The target is a putative quinol monooxygenase from Nocardia: MAIQLTAILDIIPGRTADFESALTALARDAATEPGVLDYGFWRDPSRPGRYLLRELYVDQSAVDTHMALPAVAAFVADLPGWLADDTHADLESTAALTRIPLSRSVMVSSLDGGRHA

The starting design is a 69-residue minibinder: SRRLRPLTPAALALLRAALERLRRAARRLRRARRAGGEGGEEDIRAAERELRKAVKVLDMFVIILQRPP

This is the structural model for those sequences.
Amino acid sequence: MAIQLTAILDIIPGRTADFESALTALARDAATEPGVLDYGFWRDPSRPGRYLLRELYVDQSAVDTHMALPAVAAFVADLPGWLADDTHADLESTAALTRIPLSRSVMVSSLDGGRHA
Amino acid sequence: SRRLRPLTPAALALLRAALERLRRAARRLRRARRAGGEGGEEDIRAAERELRKAVKVLDMFVIILQRPP
Repeated sequence: MAIQLTAILDIIPGRTADFESALTALARDAATEPGVLDYGFWRDPSRPGRYLLRELYVDQSAVDTHMALPAVAAFVADLPGWLADDTHADLESTAALTRIPLSRSVMVSSLDGGRHA
Repeated sequence: SRRLRPLTPAALALLRAALERLRRAARRLRRARRAGGEGGEEDIRAAERELRKAVKVLDMFVIILQRPP
């Protein structure tokens, strides 16, 4: 039911400010959408220019609604000029999403990310 | 994963934005090949890289918009 989208993108070093500015604006728009549960991005401190984008939606209809925004189309048009040659996009859909309070065993067993295959 | 769903008008608008970037790269490549001369090979490779990146973006959003149920 809930849909999580994750992407790892590599951005040309001279274009990271433009990329972050665009994503910050998109996150602001997303905050007004009732179907968007979370929307953000993180930088990899060990890989300059590498970002993780994470979006969480109530369903596919919410994804489609967000993707219909003119600001998203503008981002799509600009993104190729910002990307480094080797970039990734991983797309995962969660059939069920359970929020679990943090605990030591959950933090230690965060192998969930490493056990998908 | 093998199934394709009909694209909504919004999905088509997104893919059109990606396709416009692809067309720009193709025009740049065509111009670079016609011009020849100094720096022509560098211009050709730059246009080819731009085309590859535009394809990656298109591919990514096709996956997002065509996610299986």

The site is a largely hydrophobic surface, where the target's helical residues Met67, Val72, Val76, Leu79 and Pro80 are joined by strand residues Leu5, Leu9 and Leu91. Polar residues such as Gln60 and Asp85 offer hydrogen bonds and charge pairing. The binder meets this surface with two helices, the second making most of the contacts. All structures and outcomes here are computed predictions, untested by experiment.

## Variant 1: Leu65Phe

The starting design serves as the first running best. Its Leu65, in the second helix, rests against target Met67. Carrying leucine 65 to phenylalanine, the binder is predicted to underperform the running best in binding the target.

The new ring still touches Met67, but binder Phe61 loses its contact there, while binder Met60 gains one with target Leu91. The two rings may compete for one methionine. Leucine stays.

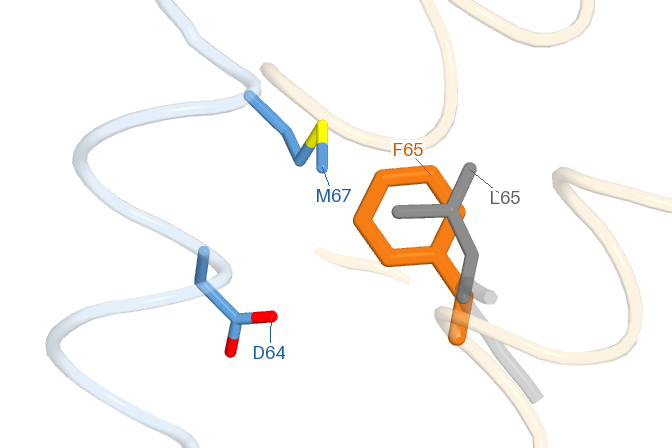
Leucine 65 to phenylalanine beside target Asp64 and Met67, with the old side chain gray, the new one orange and target residues blue. Only one of the repeated predictions is pictured each time, with dashes for its possible hydrogen bonds; a bond that most other predictions lack is treated as absent in the text.

## Variant 2: Arg67Pro

Binder Arg67, in the terminal loop, touches target Ile3 and Ser93 and hydrogen bonds to Gln60 and Ser93. The arginine 67 to proline variant is set against the running best, and its predicted binding is superior.

Proline gives up those hydrogen bonds and simply lies against target Gln60. Its ring restricts the backbone, which may steady the end of the helix enough to repay the loss. This variant becomes the running best.

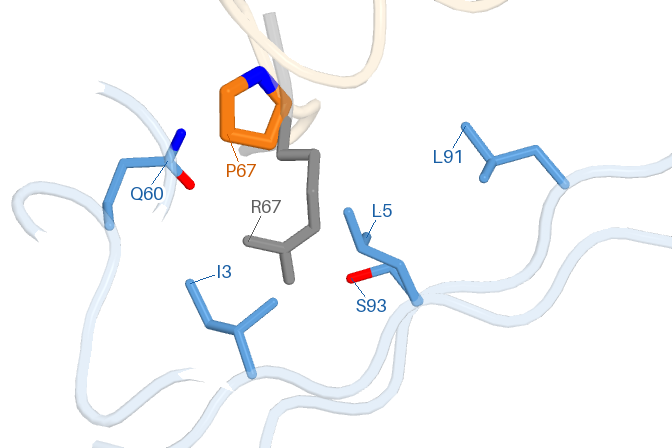
Arginine 67 to proline, with target Ile3, Leu5, Gln60, Leu91 and Ser93.

## Variant 3: Leu65Phe

With Pro67 in place, binder Leu65 still contacts target Met67. For predicted binding, leucine 65 to phenylalanine is detrimental in this background.

Phenylalanine keeps that contact, and binder Thr8 reaches target Asp64. However, binder Leu14, Val57 and Met60 lose target Val72, Leu79 and Leu9, respectively, and binder Glu50 approaches the like charge of target Asp85. The larger residue appears to shift the whole interface, and it is dropped.

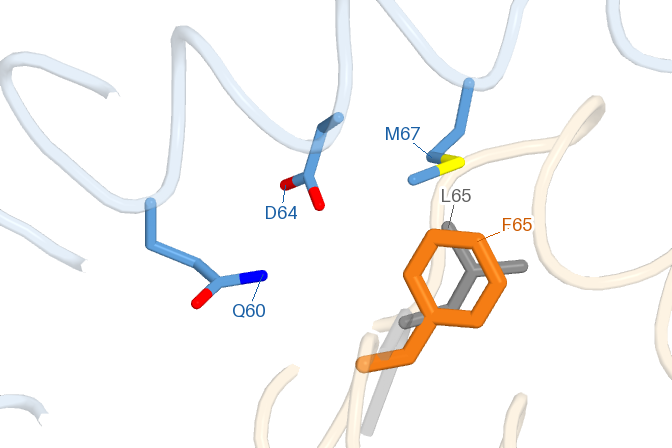
Leucine 65 to phenylalanine, with target Gln60, Asp64 and Met67.

## Variant 4: Ile64Met

Binder Ile64, in the second helix, sits among target Leu5, Met67 and Leu91, with a backbone hydrogen bond to Gln60. In the prediction, the isoleucine 64 to methionine variant seems to bind far less strongly than the running best.

Methionine keeps all the same partners, so the contacts alone do not explain the loss. A branched, less flexible side chain may fit this spot more snugly. Isoleucine is retained.

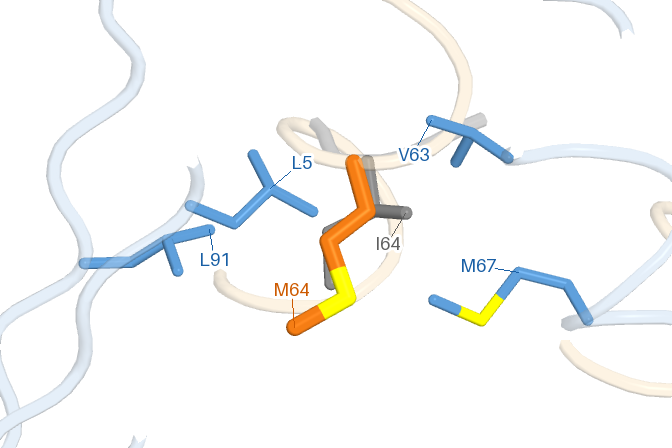
Isoleucine 64 to methionine among target Leu5, Val63, Met67 and Leu91.

## Variant 5: Arg5Asp

In the running best, Arg5 of the binder's opening loop touches target Gln60 and forms a salt bridge with Asp64. The binder carrying arginine 5 to aspartate underperforms the running best in modelled binding.

Aspartate makes no lasting contact with the target. Short and negatively charged, it cannot pair with target Asp64, which probably accounts for the decline. Arginine remains.

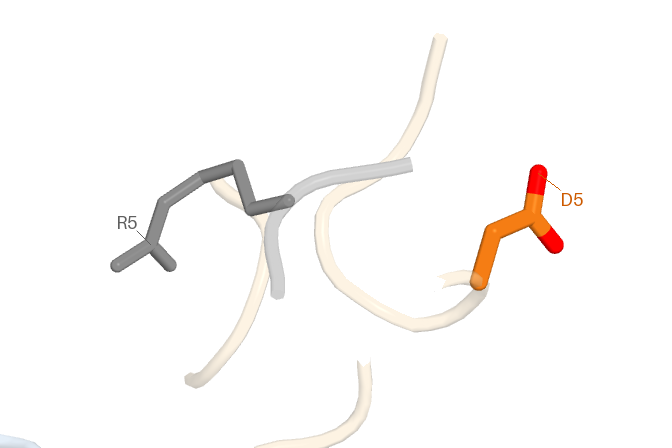
Arginine 5 to aspartate, with the old binder laid onto the new pose and no target residue near enough to draw.

## Variant 6: Ala17Thr

Binder Ala17, in the first helix, only grazes target Ala73. When the alanine 17 to threonine variant is set against the running best, its computed binding is superior.

Threonine reaches target Val76 and Ala77. Its branched side chain probably fills space that a lone methyl group leaves open. The mutation joins Pro67 in the running best.

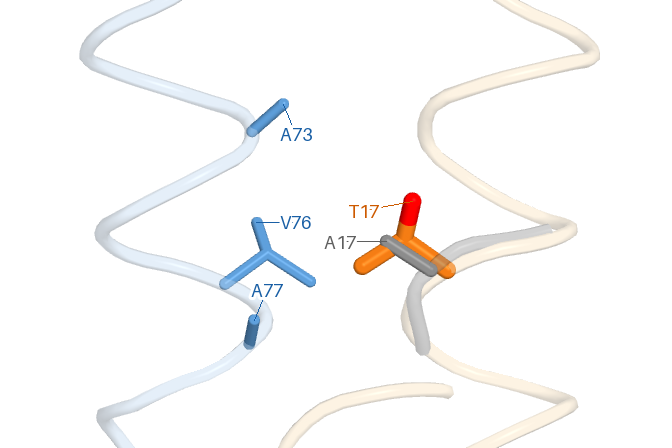
Alanine 17 to threonine beside target Ala73, Val76 and Ala77.

## Variant 7: Leu65Phe

The binder now carries Thr17 and Pro67, and its Leu65 continues to lean on target Met67. For modelled binding, leucine 65 to phenylalanine is strongly detrimental here.

As in the first variant, the ring contacts Met67 while binder Phe61 loses it. The same direction of change in three backgrounds suggests that phenylalanine is too bulky for this position. The mutation is set aside.

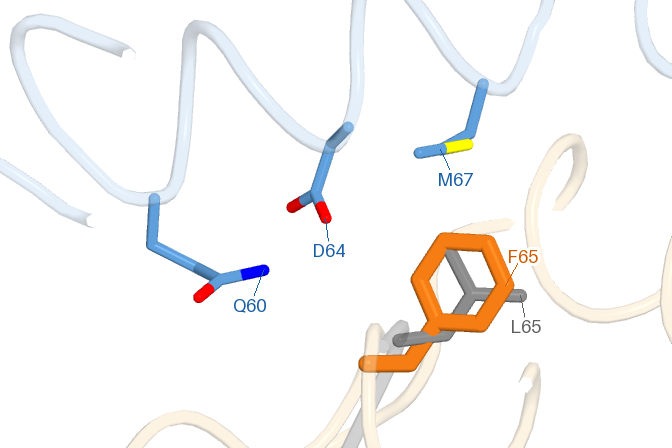
Leucine 65 to phenylalanine near target Gln60, Asp64 and Met67.

## Variant 8: Phe61Leu

Binder Phe61, in the second helix, spans target Met67 and Val76. The phenylalanine 61 to leucine variant is expected to bind about as strongly as the running best.

Leucine touches only Val76, so an aromatic ring seems unnecessary. This also refines the reading of binder position 65: losing the contact between Phe61 and target Met67 is unlikely to explain those declines by itself. The running best keeps Phe61.

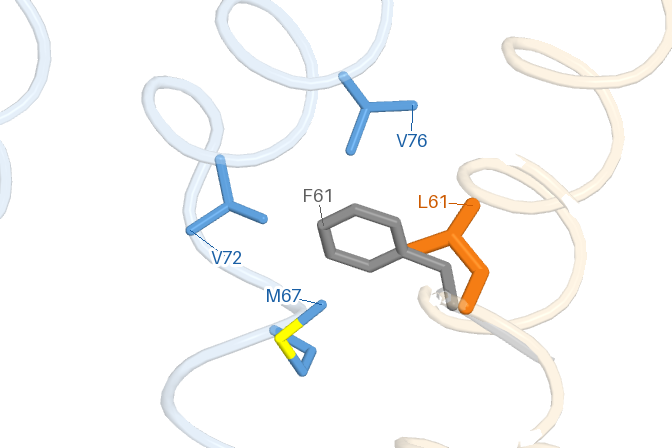
Phenylalanine 61 to leucine, with target Met67, Val72 and Val76.

## Variant 9: Ala54Asn

Binder Ala54, in the second helix, lies just within reach of target Pro80. With alanine 54 to asparagine, the binder matches the running best in predicted binding.

Asparagine settles against Pro80, while binder Arg21 shifts its packing from that proline to target Ala77. One contact seems to replace another without net gain, and alanine stays.

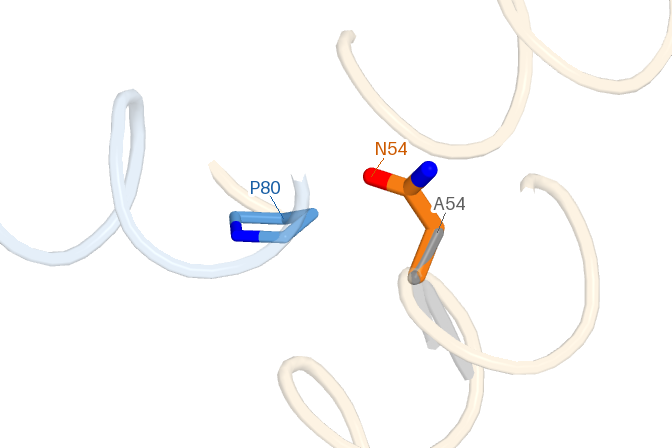
Alanine 54 to asparagine beside target Pro80.

## Variant 10: Met60Arg

Binder Met60 extends from the second helix to target Leu9. The methionine 60 to arginine variant is compared with the running best, and its predicted binding is far inferior.

The variant cannot be placed reliably on the target, so its contacts are unknown. A likely cause is the cost of burying a charged group against a hydrophobic strand surface. Methionine is kept.

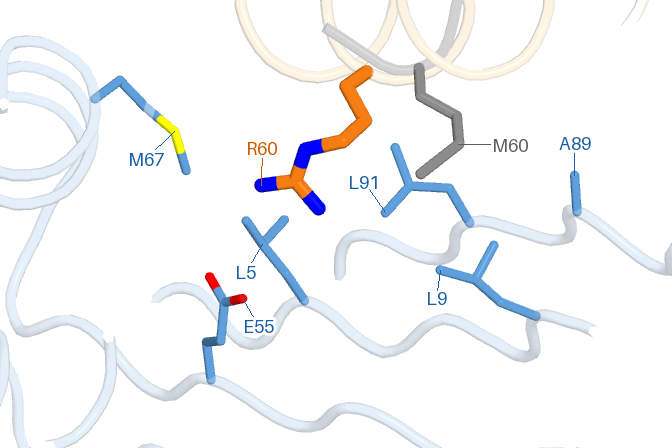
Methionine 60 to arginine, laid onto the earlier design's pose, with target Leu5, Leu9, Glu55, Met67, Ala89 and Leu91.

## Variant 11: Ala18Val

Binder Ala18, in the first helix, brushes target Val76. For computed binding, alanine 18 to valine is highly detrimental.

Valine packs against Val76, and binder Ala54 gains contact with target Pro80, so the contacts offer no clear explanation. Valine may crowd a tight space or weaken the helix, a structure it favors less than alanine does. Ala18 remains.

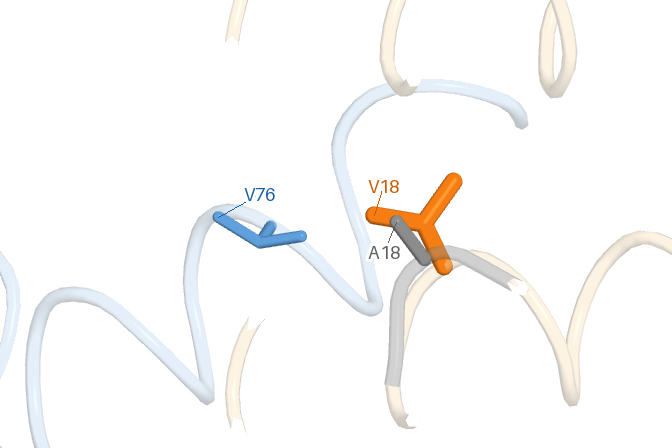
Alanine 18 to valine beside target Val76.

## Variant 12: Arg21Tyr

Binder Arg21, in the first helix, lies against target Pro80. As modelled, the arginine 21 to tyrosine variant seems to bind much less strongly than the running best.

No dependable arrangement of the complex emerges. Perhaps a rigid ring cannot follow the target surface as the flexible arginine does. The mutation is not carried forward.

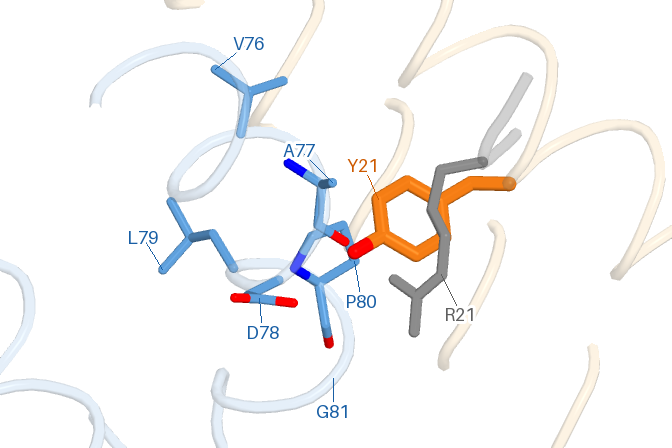
Arginine 21 to tyrosine, laid onto the earlier design's pose, with target residues Val76 through Gly81.

## Variant 13: Arg49Tyr

Binder Arg49, in the second helix, both touches target Asp85 and forms a salt bridge with it. Carrying arginine 49 to tyrosine, the binder is predicted to match the running best in binding.

Tyrosine keeps the contact without the charge pairing, and binder Lys53 loses its contact with target Pro80. The salt bridge from position 49 appears to contribute little. The running best is unchanged.

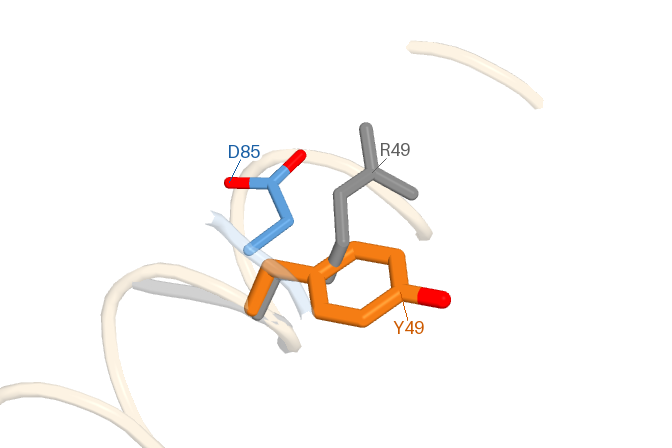
Arginine 49 to tyrosine beside target Asp85.

## Variant 14: Arg49Leu

The same binder arginine, paired with target Asp85, is now exchanged for an aliphatic residue. The arginine 49 to leucine variant is set against the running best, and its predicted binding is indistinguishable.

Leucine also touches Asp85, and binder Ala54 gains contact with target Pro80. Both uncharged replacements may be tolerated because binder Lys53 can pair with the same aspartate. Arg49 stays.

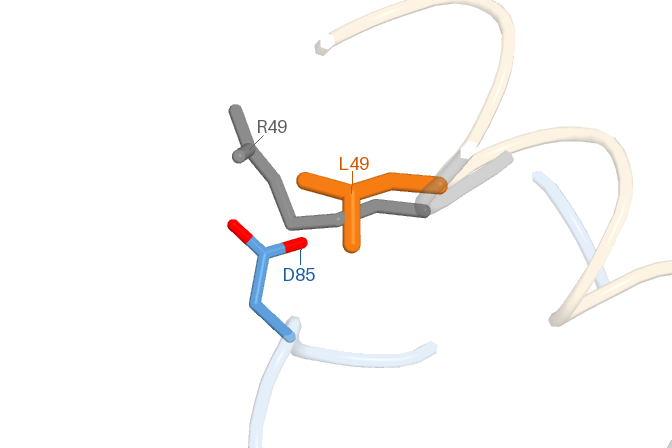
Arginine 49 to leucine beside target Asp85.

## Variant 15: Leu22Val

Binder Leu22, in the first helix, has no persistent contact with the target. For predicted binding, leucine 22 to valine is beneficial.

Valine has none either, so the interface contacts do not account for the gain. An indirect effect on how the binder's helices sit together is possible. This variant becomes the running best.

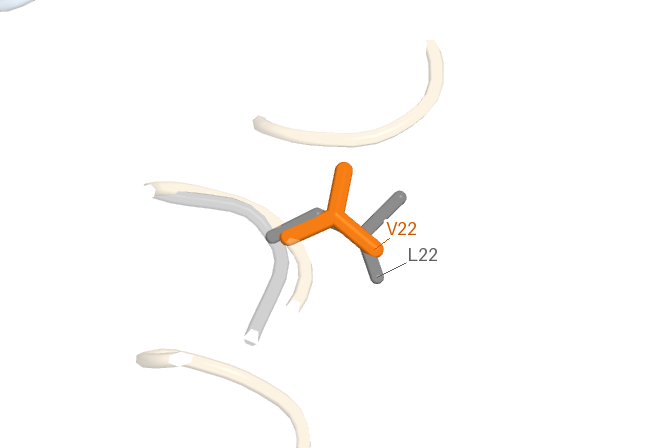
Leucine 22 to valine, with no target residue close enough to draw.

## Variant 16: Thr17Ala

Binder Thr17 rests on target Val76 and Ala77, and threonine 17 to alanine restores the starting residue. It seems from the prediction that this variant binds less strongly than the running best.

Alanine again only skims target Ala73. The reversal supports the inference that threonine's extra packing is useful, with or without binder Val22. Threonine is retained.

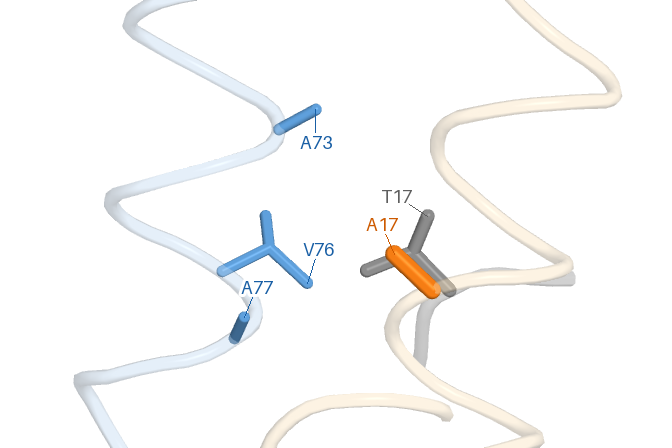
Threonine 17 to alanine, with target Ala73, Val76 and Ala77.

## What the target wants from a binder

The best design overall combines alanine 17 to threonine, leucine 22 to valine and arginine 67 to proline: SRRLRPLTPAALALLRTALERVRRAARRLRRARRAGGEGGEEDIRAAERELRKAVKVLDMFVIILQPPP

It is predicted to bind far better than the starting design, and its interface is modelled with confidence.

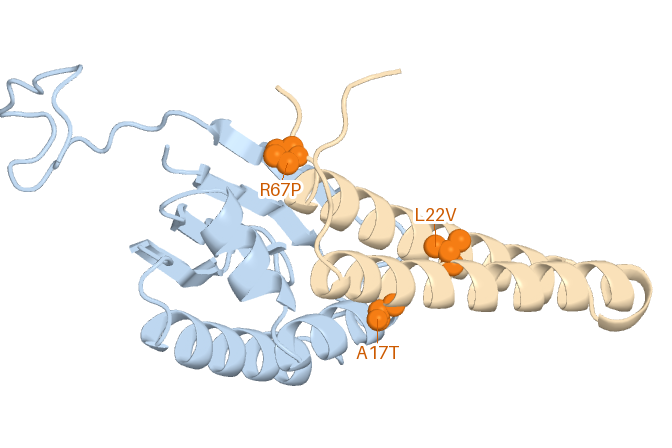
The whole final complex, with the target pale blue, the binder pale orange and side chains that differ from the start as orange spheres.

The predictions favor a hydrophobic center with carefully sized side chains. On the binder's second helix, Val57, Met60, Phe61, Ile63, Ile64 and Leu65 cover the target's strand leucines and its helical surface from Met67 to Pro80. Binder position 60 favors methionine over charged arginine, 64 isoleucine over methionine, and 65 leucine over phenylalanine, whereas 61 accepts either leucine or phenylalanine. On the first helix, Leu14 adds broad hydrophobic contact and threonine suits position 17, but 18 is better left as alanine and 21 as arginine. Leu14, Val57 and Ile63 are never varied, so their importance is inferred from contacts alone.

Around this center, the predictions favor a positive residue at binder position 5 opposite target Asp64, proline at 67 and, away from direct contact, valine at 22. Binder Lys53, also unvaried, pairs with target Asp85 and hydrogen bonds to the backbone of target Leu83, while binder positions 49 and 54 tolerate the replacements tried. The main changes to avoid are charge in the hydrophobic center, an acid at position 5, methionine at 64, added bulk at 18, and aromatic rings at 21 or 65.